# A nanobody against a Holdemania massiliensis glucosaminidase domain

The binder covers a surface of helices and loops on a glucosaminidase domain-containing protein from Holdemania massiliensis. A helical face lies at its center, flanked by loops that offer exposed backbone and charged side chains.

Target sequence: MTVVELYQPDEPAYTSDMDVSWHEWQPIGKAAGVVPVALLDLAEEYNINPVYAAAVFVLETDWGSSSAWLNNHNPAGIRCGDRYCKYGTATDGLRRMMEIMADYYTNGLTTVAQQRSLWSETEDTEQIVQLMIQLAEGK

Starting nanobody (VHH): QVQLQESGGGLVQAGGSLRLSCAASGSISSIYAMGWYRQAPGKQRELVAVIVGDRILYADSVKGRFTISRDNAKNTVYLQMDSLRPEDTAVYYCNADDKYYNFKKYWGQGTQVTVSS

Predicted structure:
Amino acid sequence: MTVVELYQPDEPAYTSDMDVSWHEWQPIGKAAGVVPVALLDLAEEYNINPVYAAAVFVLETDWGSSSAWLNNHNPAGIRCGDRYCKYGTATDGLRRMMEIMADYYTNGLTTVAQQRSLWSETEDTEQIVQLMIQLAEGK
Amino acid sequence: QVQLQESGGGLVQAGGSLRLSCAASGSISSIYAMGWYRQAPGKQRELVAVIVGDRILYADSVKGRFTISRDNAKNTVYLQMDSLRPEDTAVYYCNADDKYYNFKKYWGQGTQVTVSS
Repeated sequence: MTVVELYQPDEPAYTSDMDVSWHEWQPIGKAAGVVPVALLDLAEEYNINPVYAAAVFVLETDWGSSSAWLNNHNPAGIRCGDRYCKYGTATDGLRRMMEIMADYYTNGLTTVAQQRSLWSETEDTEQIVQLMIQLAEGK
Repeated sequence: QVQLQESGGGLVQAGGSLRLSCAASGSISSIYAMGWYRQAPGKQRELVAVIVGDRILYADSVKGRFTISRDNAKNTVYLQMDSLRPEDTAVYYCNADDKYYNFKKYWGQGTQVTVSS
């Protein structure tokens, strides 16, 4: 069974029962220097699929290079009026990102496709799934 | 602030229809999504139908029976609920998402829909 066979648009965006396997996932390859350790800790705290959380981070920050992330601690590009919201710490911004995902699944948006369809103004579900595959493979 | 006013709930026999309305007022220019969630006794609130930009999302349990629509001139969304079943019994909440103010969510007070057998 390949990683491609494991990740599909209907993949759960959350972890309803704690499975040792999701605790064991760590960023490898290109992602290892990009995905913050705090993101993985917060994904566990909020019961979010950590590969999905990392894929959203990578997409939204263009692999950690976006000015909203670097200057505002704002990994999801969240708006506060005419400007990007500014968070006090990187952890604060990452927490806000996780809060939105958690709110989605508590209201019945339990799959990657469901969350991205509400979150993104454009269809990016397939792009997220391809990033999840890439991250799981360490590429 | 955004205010949401629901109307149209009530008691109906199985197989019947209801139409819910939700009018938004206040600082509404930054609202990007509006729609309906519901919460049955003892259950978590769940998405029913939401308009996001030009797209529509439906819960699988209501596809083909419920239709969401909007009147942009009135800043109002409607939920046409046909072929109602007892399991549709719930409090229906209007929701608006303000992506441009820190993903703030606004909720109406809810309107009861009761479907008798």

Residues are numbered sequentially along each chain, without an antibody numbering scheme. Every structure and outcome here is a computer prediction, not a measurement.

At the start, the binder's CDR3 runs along target residues R79 to G81 and reaches I100 and D103. CDR1 and CDR2 cover the target's S117 to E123 stretch, while the framework meets its N107 and L109. Edits always refer to the binder.

## Around the target's L118

Relative to the running best, here the starting design, V52L with D97W is predicted to make a much poorer binder. Binder V52 had rested against target L118, which D97 only grazed. Both replacements are bulkier and may crowd that leucine, but the variant has no reliable modelled pose to confirm this.

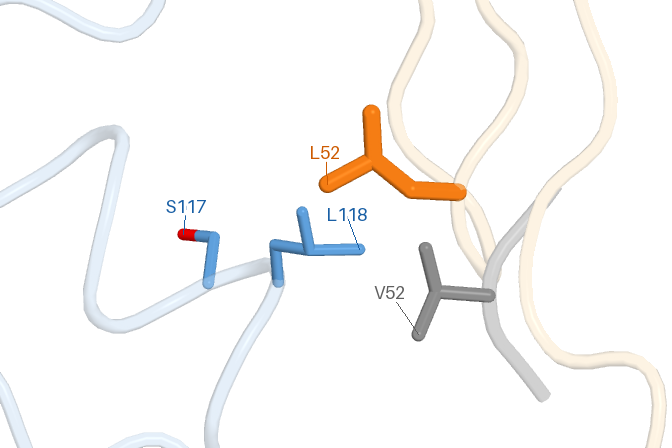
V52L near target S117 and L118, with the old side chain gray, the new one orange and target residues blue. Only one of the repeated predictions is pictured each time, with dashes for its possible hydrogen bonds; the text counts only contacts that most of the models share.

With Y32I and Y100H, the predicted hold on the target is about unchanged. Binder residue 32 trades a hydrogen bond to the target's L118 backbone for packing on E121, and binder K99 picks up a bond to that backbone. H100 keeps the tyrosine's packing on target R79 and its main-chain bond with G81, a bond that needs no particular side chain. Neither edit is kept.

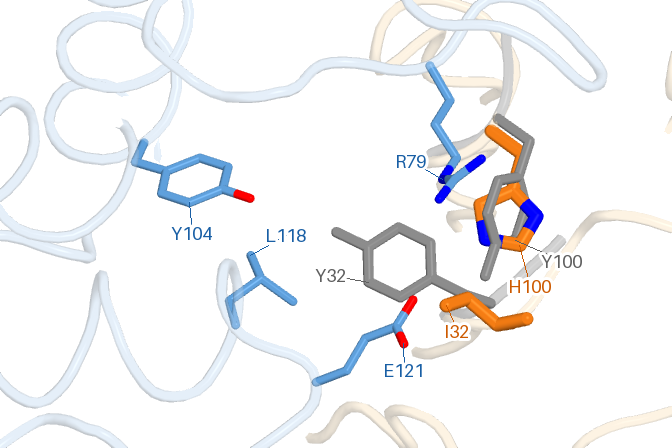
Y100H and Y32I with target R79, Y104, L118 and E121.

After V52P and R55N, the binder is expected to hold on more loosely than the running best. Binder P52 still lies against target L118. R55, however, had bonded to the target's S117 and S120 backbone and formed a salt bridge with E123. The short, neutral asparagine only brushes this stretch, which is the likelier source of the loss.

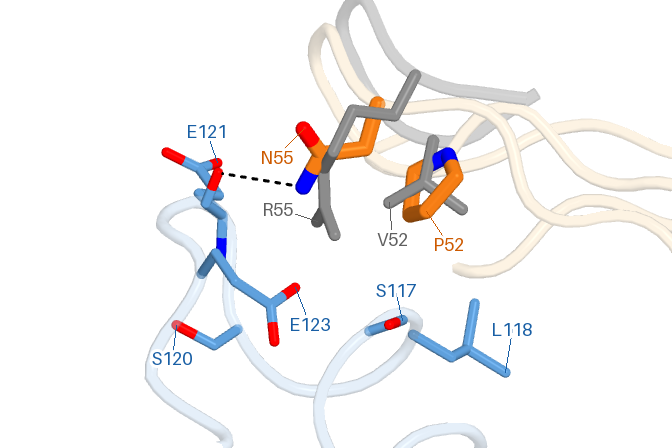
R55N and V52P with target S117, L118, S120, E121 and E123.

Once V52I and R55S are introduced, binding is expected to decrease relative to the running best. No pose can be trusted. Isoleucine preserves the hydrophobic character facing target L118, whereas serine has neither the reach nor the charge that arginine brought to target E123, so suspicion falls mainly on R55S.

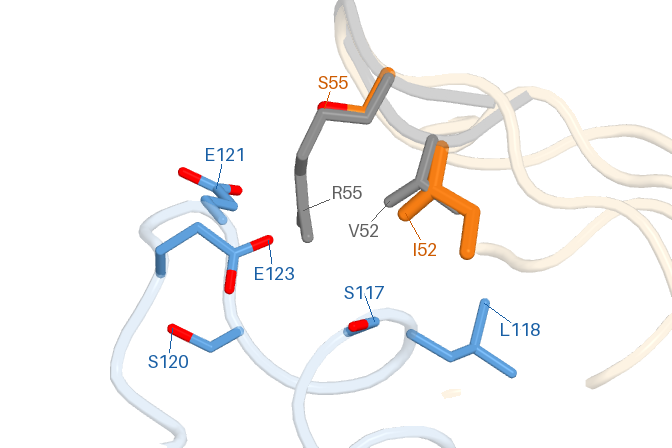
R55S and V52I near target S117, L118, S120 and E123, with the variant laid onto the earlier design's pose.

## CDR3 beside the target's Y87 and R96

A33Y with N102L makes the binder a far poorer partner in the prediction, with no dependable pose. Binder N102 had packed on target I78 and C85, paired its backbone with R79, and hydrogen-bonded to Y87 and R96. Leucine is similar in size but cannot make side-chain hydrogen bonds. A tyrosine may also be too large where binder A33 skimmed target L118.

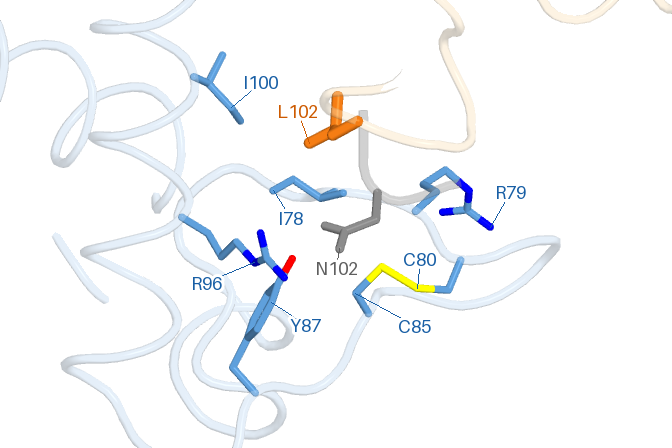
N102L among target I78, R79, C85, Y87 and R96.

With L57H and N102V, the modelled hold loosens sharply, and the binder's placement is uncertain. Valine again removes the amide that served target Y87 and R96. Histidine also puts a polar ring where binder L57 lay against target S117 and L118, so either edit could contribute.

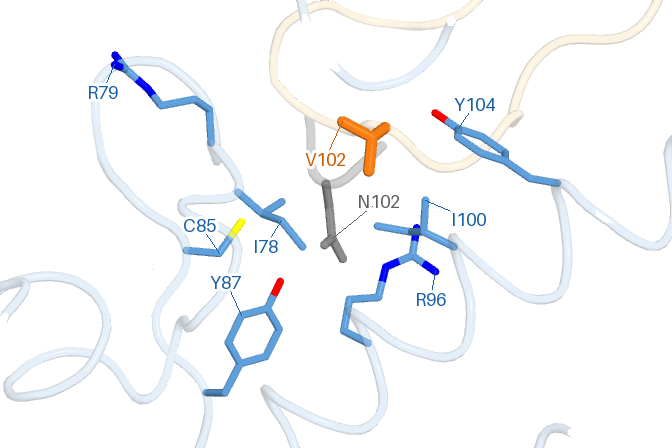
N102V near target I78, R79, Y87 and R96, with the variant laid onto the earlier design's pose.

After R55H and N102Y, the binder is predicted to hold on far more loosely, again without a credible pose. Histidine is shorter than arginine and mostly neutral, making it a weak partner for target E123. Tyrosine needs much more room than asparagine beside target Y87 and R96. Two polar networks are probably disturbed at once.

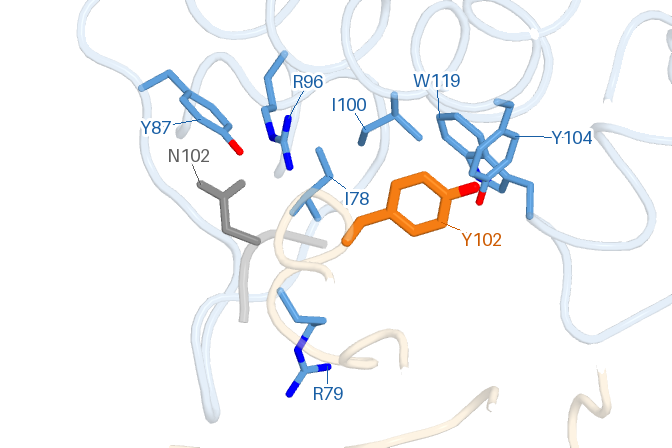
N102Y near target I78, Y87, R96 and I100, with the variant laid onto the earlier design's pose.

## The target's E123 and central helix

With R55K and D97E in place, binding is expected to increase relative to the running best. Binder K55 retains the bonds to the target's S117 and S120 backbone and the salt bridge with E123. E97, one carbon longer than aspartate, now packs on target Y104 and hydrogen-bonds to it. Elsewhere, binder K99 replaces Y32 in bonding to the target's L118 backbone, and Y101 meets target C80. The added reach of E97 is a plausible explanation, though it is not isolated. Both edits are carried forward.

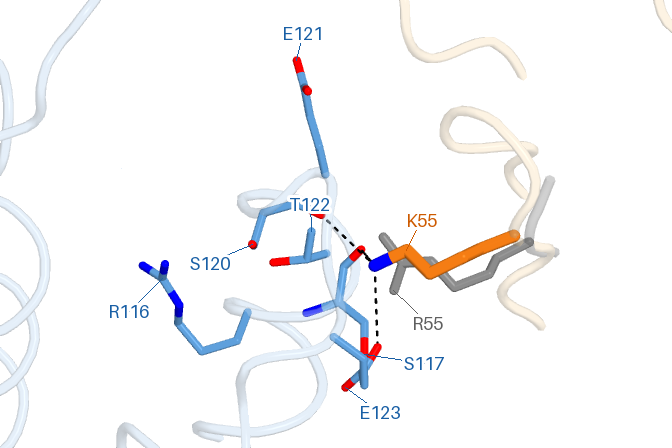
R55K with target S117, S120, E121, T122 and E123.

Relative to this running best, V50R with F103L gives a much poorer predicted binder, whose pose is unresolved. Binder F103 had nestled against target I78, I100 and W119, a hydrophobic patch that the smaller leucine may underfill. V50R also brings a long, charged side chain close to the nonpolar target L118.

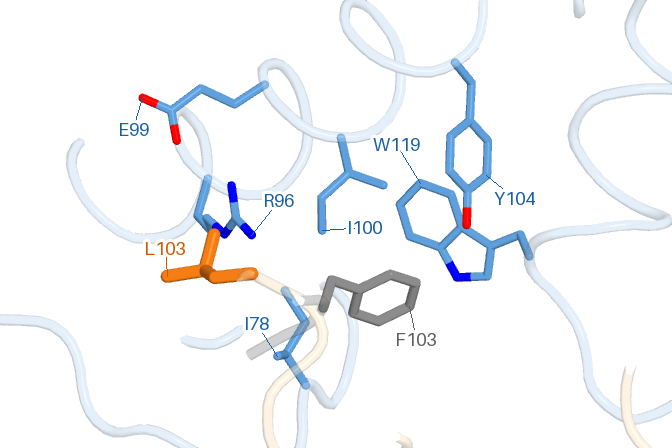
F103L near target I78, I100, Y104 and W119, with the variant laid onto the earlier design's pose.

With L57I and K105R, the computed hold tightens. In the running best, binder L57 packed only on target S117, and I57 reaches L118 as well. R105 preserves the lysine's packing and salt bridge with target D103, using a broader charged group well suited to a carboxylate. Either change could help, even though binder K99 loses its contacts with target W119. Both edits join the running best.

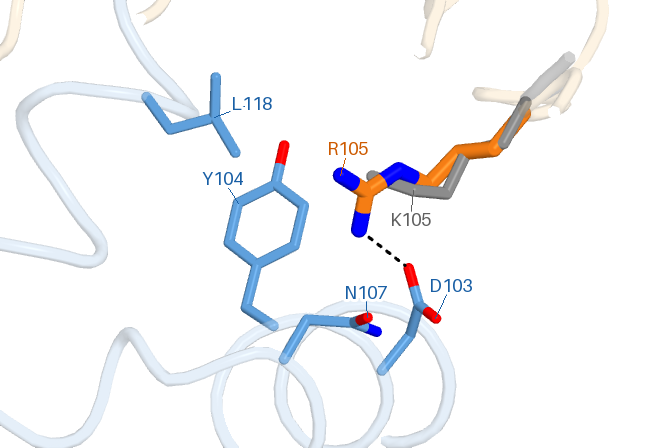
K105R with target D103, Y104, N107 and L118.

## CDR2 and CDR1 along the target's S117 to E123

After K55R and I57N, the binder is expected to hold on much more loosely than the running best. Binder R55 keeps the lysine's polar contacts and adds packing on target T122. N57 gives up the isoleucine's packing on target S117 and L118 and scarcely meets S117. An amide left without a partner may be costly here, despite new contacts from binder Y37 to target L109 and binder K99 to target W119.

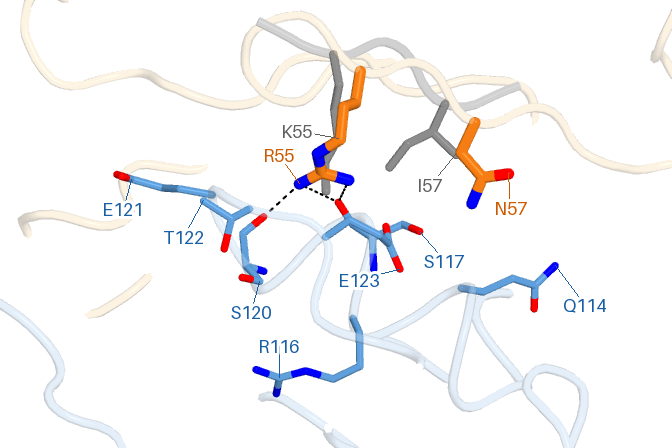
K55R and I57N with target S117, S120, T122 and E123.

Once I57M and K99P are made, binding is expected to fall steeply, and the binder shifts to a different pose. Binder M57 leaves target S117 and L118 for W22, H23 and Q26. P99 lies loosely by target A90 and T91, whereas the lysine had been near R79 and W119. Proline restricts the backbone and might reshape CDR3, but the contacts cannot say which edit drives the move.

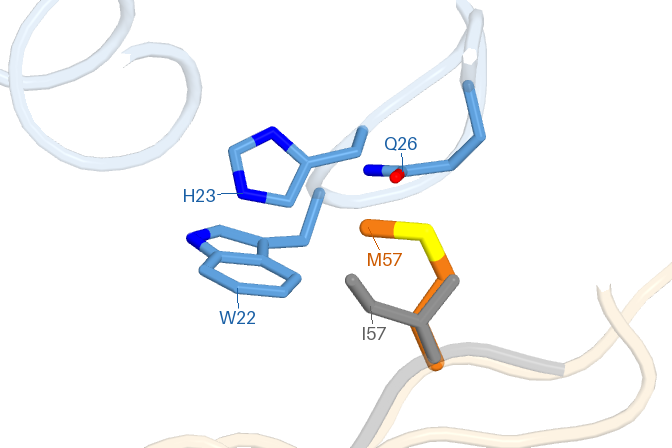
I57M with target W22, H23 and Q26, with the old binder laid onto the new pose.

Y32L with V52I leaves a binder predicted to be roughly equivalent to the running best. Binder L32 packs on target E121 as tyrosine did, I52 stays against target L118, and K99 regains its bond to the target's W119 backbone. This tolerance of isoleucine supports the suspicion about R55S earlier, although the background differs. Neither edit is retained.

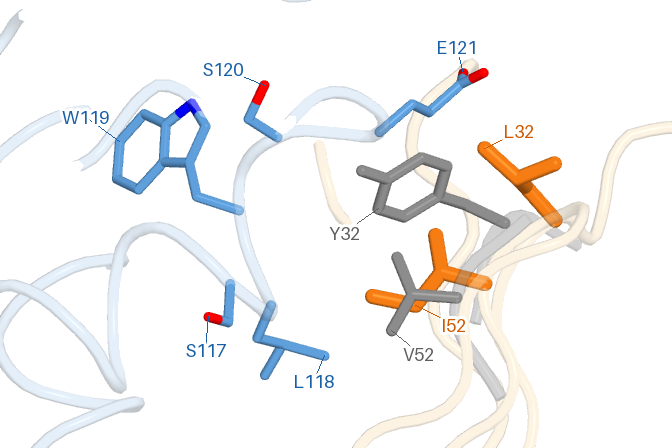
V52I and Y32L with target S117, L118, W119 and E121.

With K55Y and F103L, the predicted hold loosens greatly, and no convincing pose emerges. Tyrosine removes the positive charge facing target E123, while leucine takes the aromatic ring away from target I78, I100 and W119. F103L has now accompanied two large losses, though always with another potentially disruptive edit.

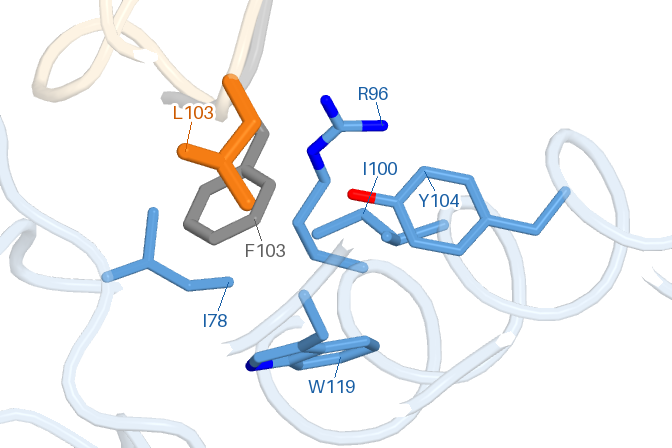
F103L near target I78, R96, I100 and W119, with the variant laid onto the earlier design's pose.

## The CDR3 loop and the flanking contacts

After Y32V, V52N, Y101D and N102Y, the binder is modelled as holding on far more loosely than the running best. Binder V32 still packs on target E121, and N52 adds bonds to the target's S117, L118 and S120 backbone. However, D101 loses the packing on target G81, Y102 keeps its main-chain bonds but loses the side-chain bonds to target Y87 and R96, and F103 comes away from target W119. New hydrogen bonds around CDR2 apparently cannot offset a disturbed CDR3.

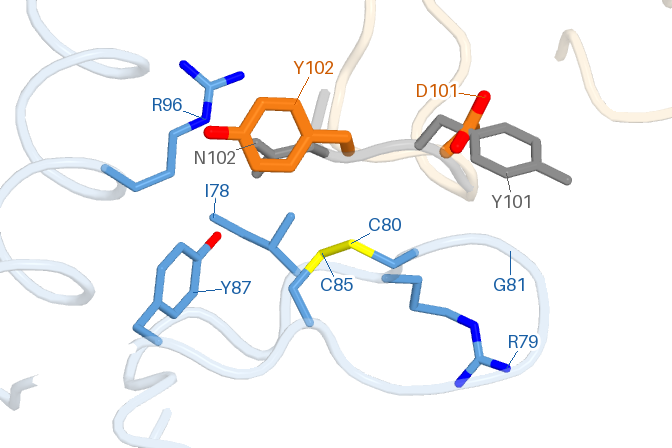
N102Y and Y101D with target R79, G81, C85, Y87 and R96.

With N102D and R105M, binding is expected to stay about level with the running best. Binder D102, close to asparagine in shape, loses the bond to target Y87 but forms a salt bridge with R96. M105 gives up the salt bridge with target D103 and packs on Y104, while binder L47 loses its backbone bond to target N107. Gains and losses may cancel, and the running best stays as it is.

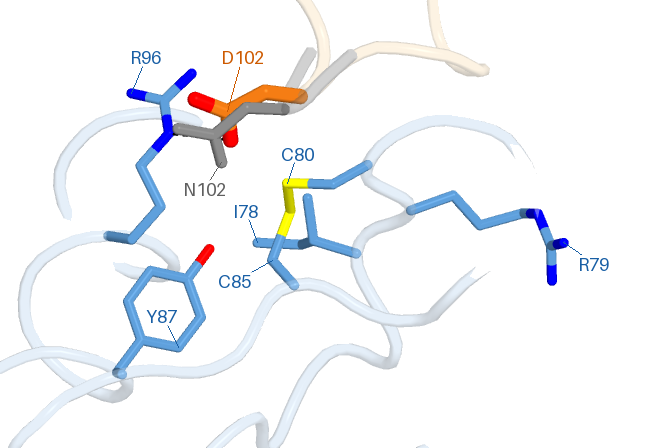
N102D with target I78, R79, C85, Y87 and R96.

Relative to the running best, Y32K, E97Y, Y100F and Y101R together make a much poorer predicted binder. Binder K32 moves from packing on target E121 to bonding with the S120 backbone. Y97 abandons target Y104 for L118, F100 loses the main-chain bond with target G81, and R101 pairs with the target's R79 backbone instead. Binder K55 also loses its bonds to target S117 and S120, and I57 its packing on S117. The interface seems to slip as a whole, so no single edit can be blamed.

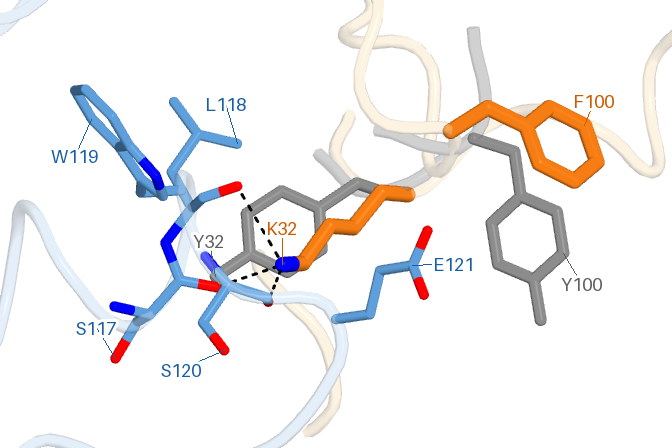
Y100F and Y32K with target S117, L118, W119, S120 and E121, with the old binder laid onto the new pose.

With Y32K, K55R, I57N and Y101N, the predicted hold tightens. Binder R55 keeps the lysine's polar contacts and packs on target T122 and E123, while N57 both packs on target S117 and hydrogen-bonds to it. K32 and N101 replace tyrosines that lay against target E121 and G81, and make little contact themselves. Binder V52 now reaches target E121. In the framework, R45 gains a backbone bond with target G108 and Y37 moves from target N107 to L109, while L47 lets go of both.

K55R and I57N fared badly as a pair, so the difference lies in adding Y32K, Y101N or both. Removing the rings may let the binder settle where N57 finds a partner. All four edits are carried forward.

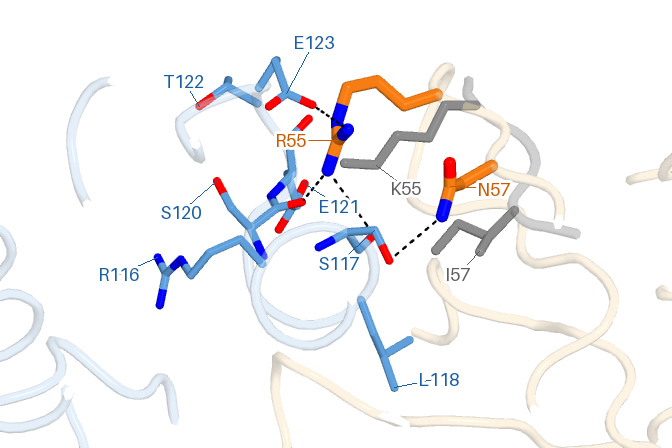
K55R and I57N with target S117, L118, S120, T122 and E123.

## What this target wants from a binder

The last variant is the best overall and is predicted to bind far better than the start, with a confidently modelled interface. Its net edits are Y32K, L57N, D97E, Y101N and K105R.

Final sequence: QVQLQESGGGLVQAGGSLRLSCAASGSISSIKAMGWYRQAPGKQRELVAVIVGDRINYADSVKGRFTISRDNAKNTVYLQMDSLRPEDTAVYYCNAEDKYNNFKRYWGQGTQVTVSS

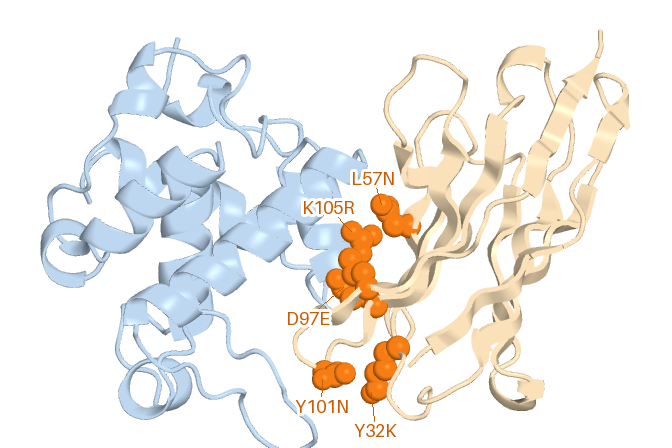
The final complex, with the target pale blue, the binder pale orange and side chains that differ from the start as orange spheres.

In CDR3, the predictions favor a compact polar residue at binder position 102 facing target R96, with asparagine also bonding to Y87 and aspartate tolerated alongside R105M. They favor keeping binder F103 against target I78, I100 and W119, and keeping the main-chain pairing with target R79 and G81. Binder E97 suits target Y104, and R105 suits target D103, although that salt bridge does not appear indispensable.

In CDR2, they favor arginine or lysine at binder position 55, reaching target E123 and the nearby backbone, and valine or isoleucine at 52 against target L118. Position 57 depends on context: isoleucine packs well, while asparagine is favored only in the design that also carries K32 and N101. Binder position 32 accepts varied side chains, and the framework supplies further contacts along target N107 to L109.

The predictions argue against losing the positive charge at binder position 55, placing hydrophobic or bulky residues at 102, shrinking F103, or crowding target L118. Every variant combines edits, so these preferences are inferences, best tested again in the design that will carry them.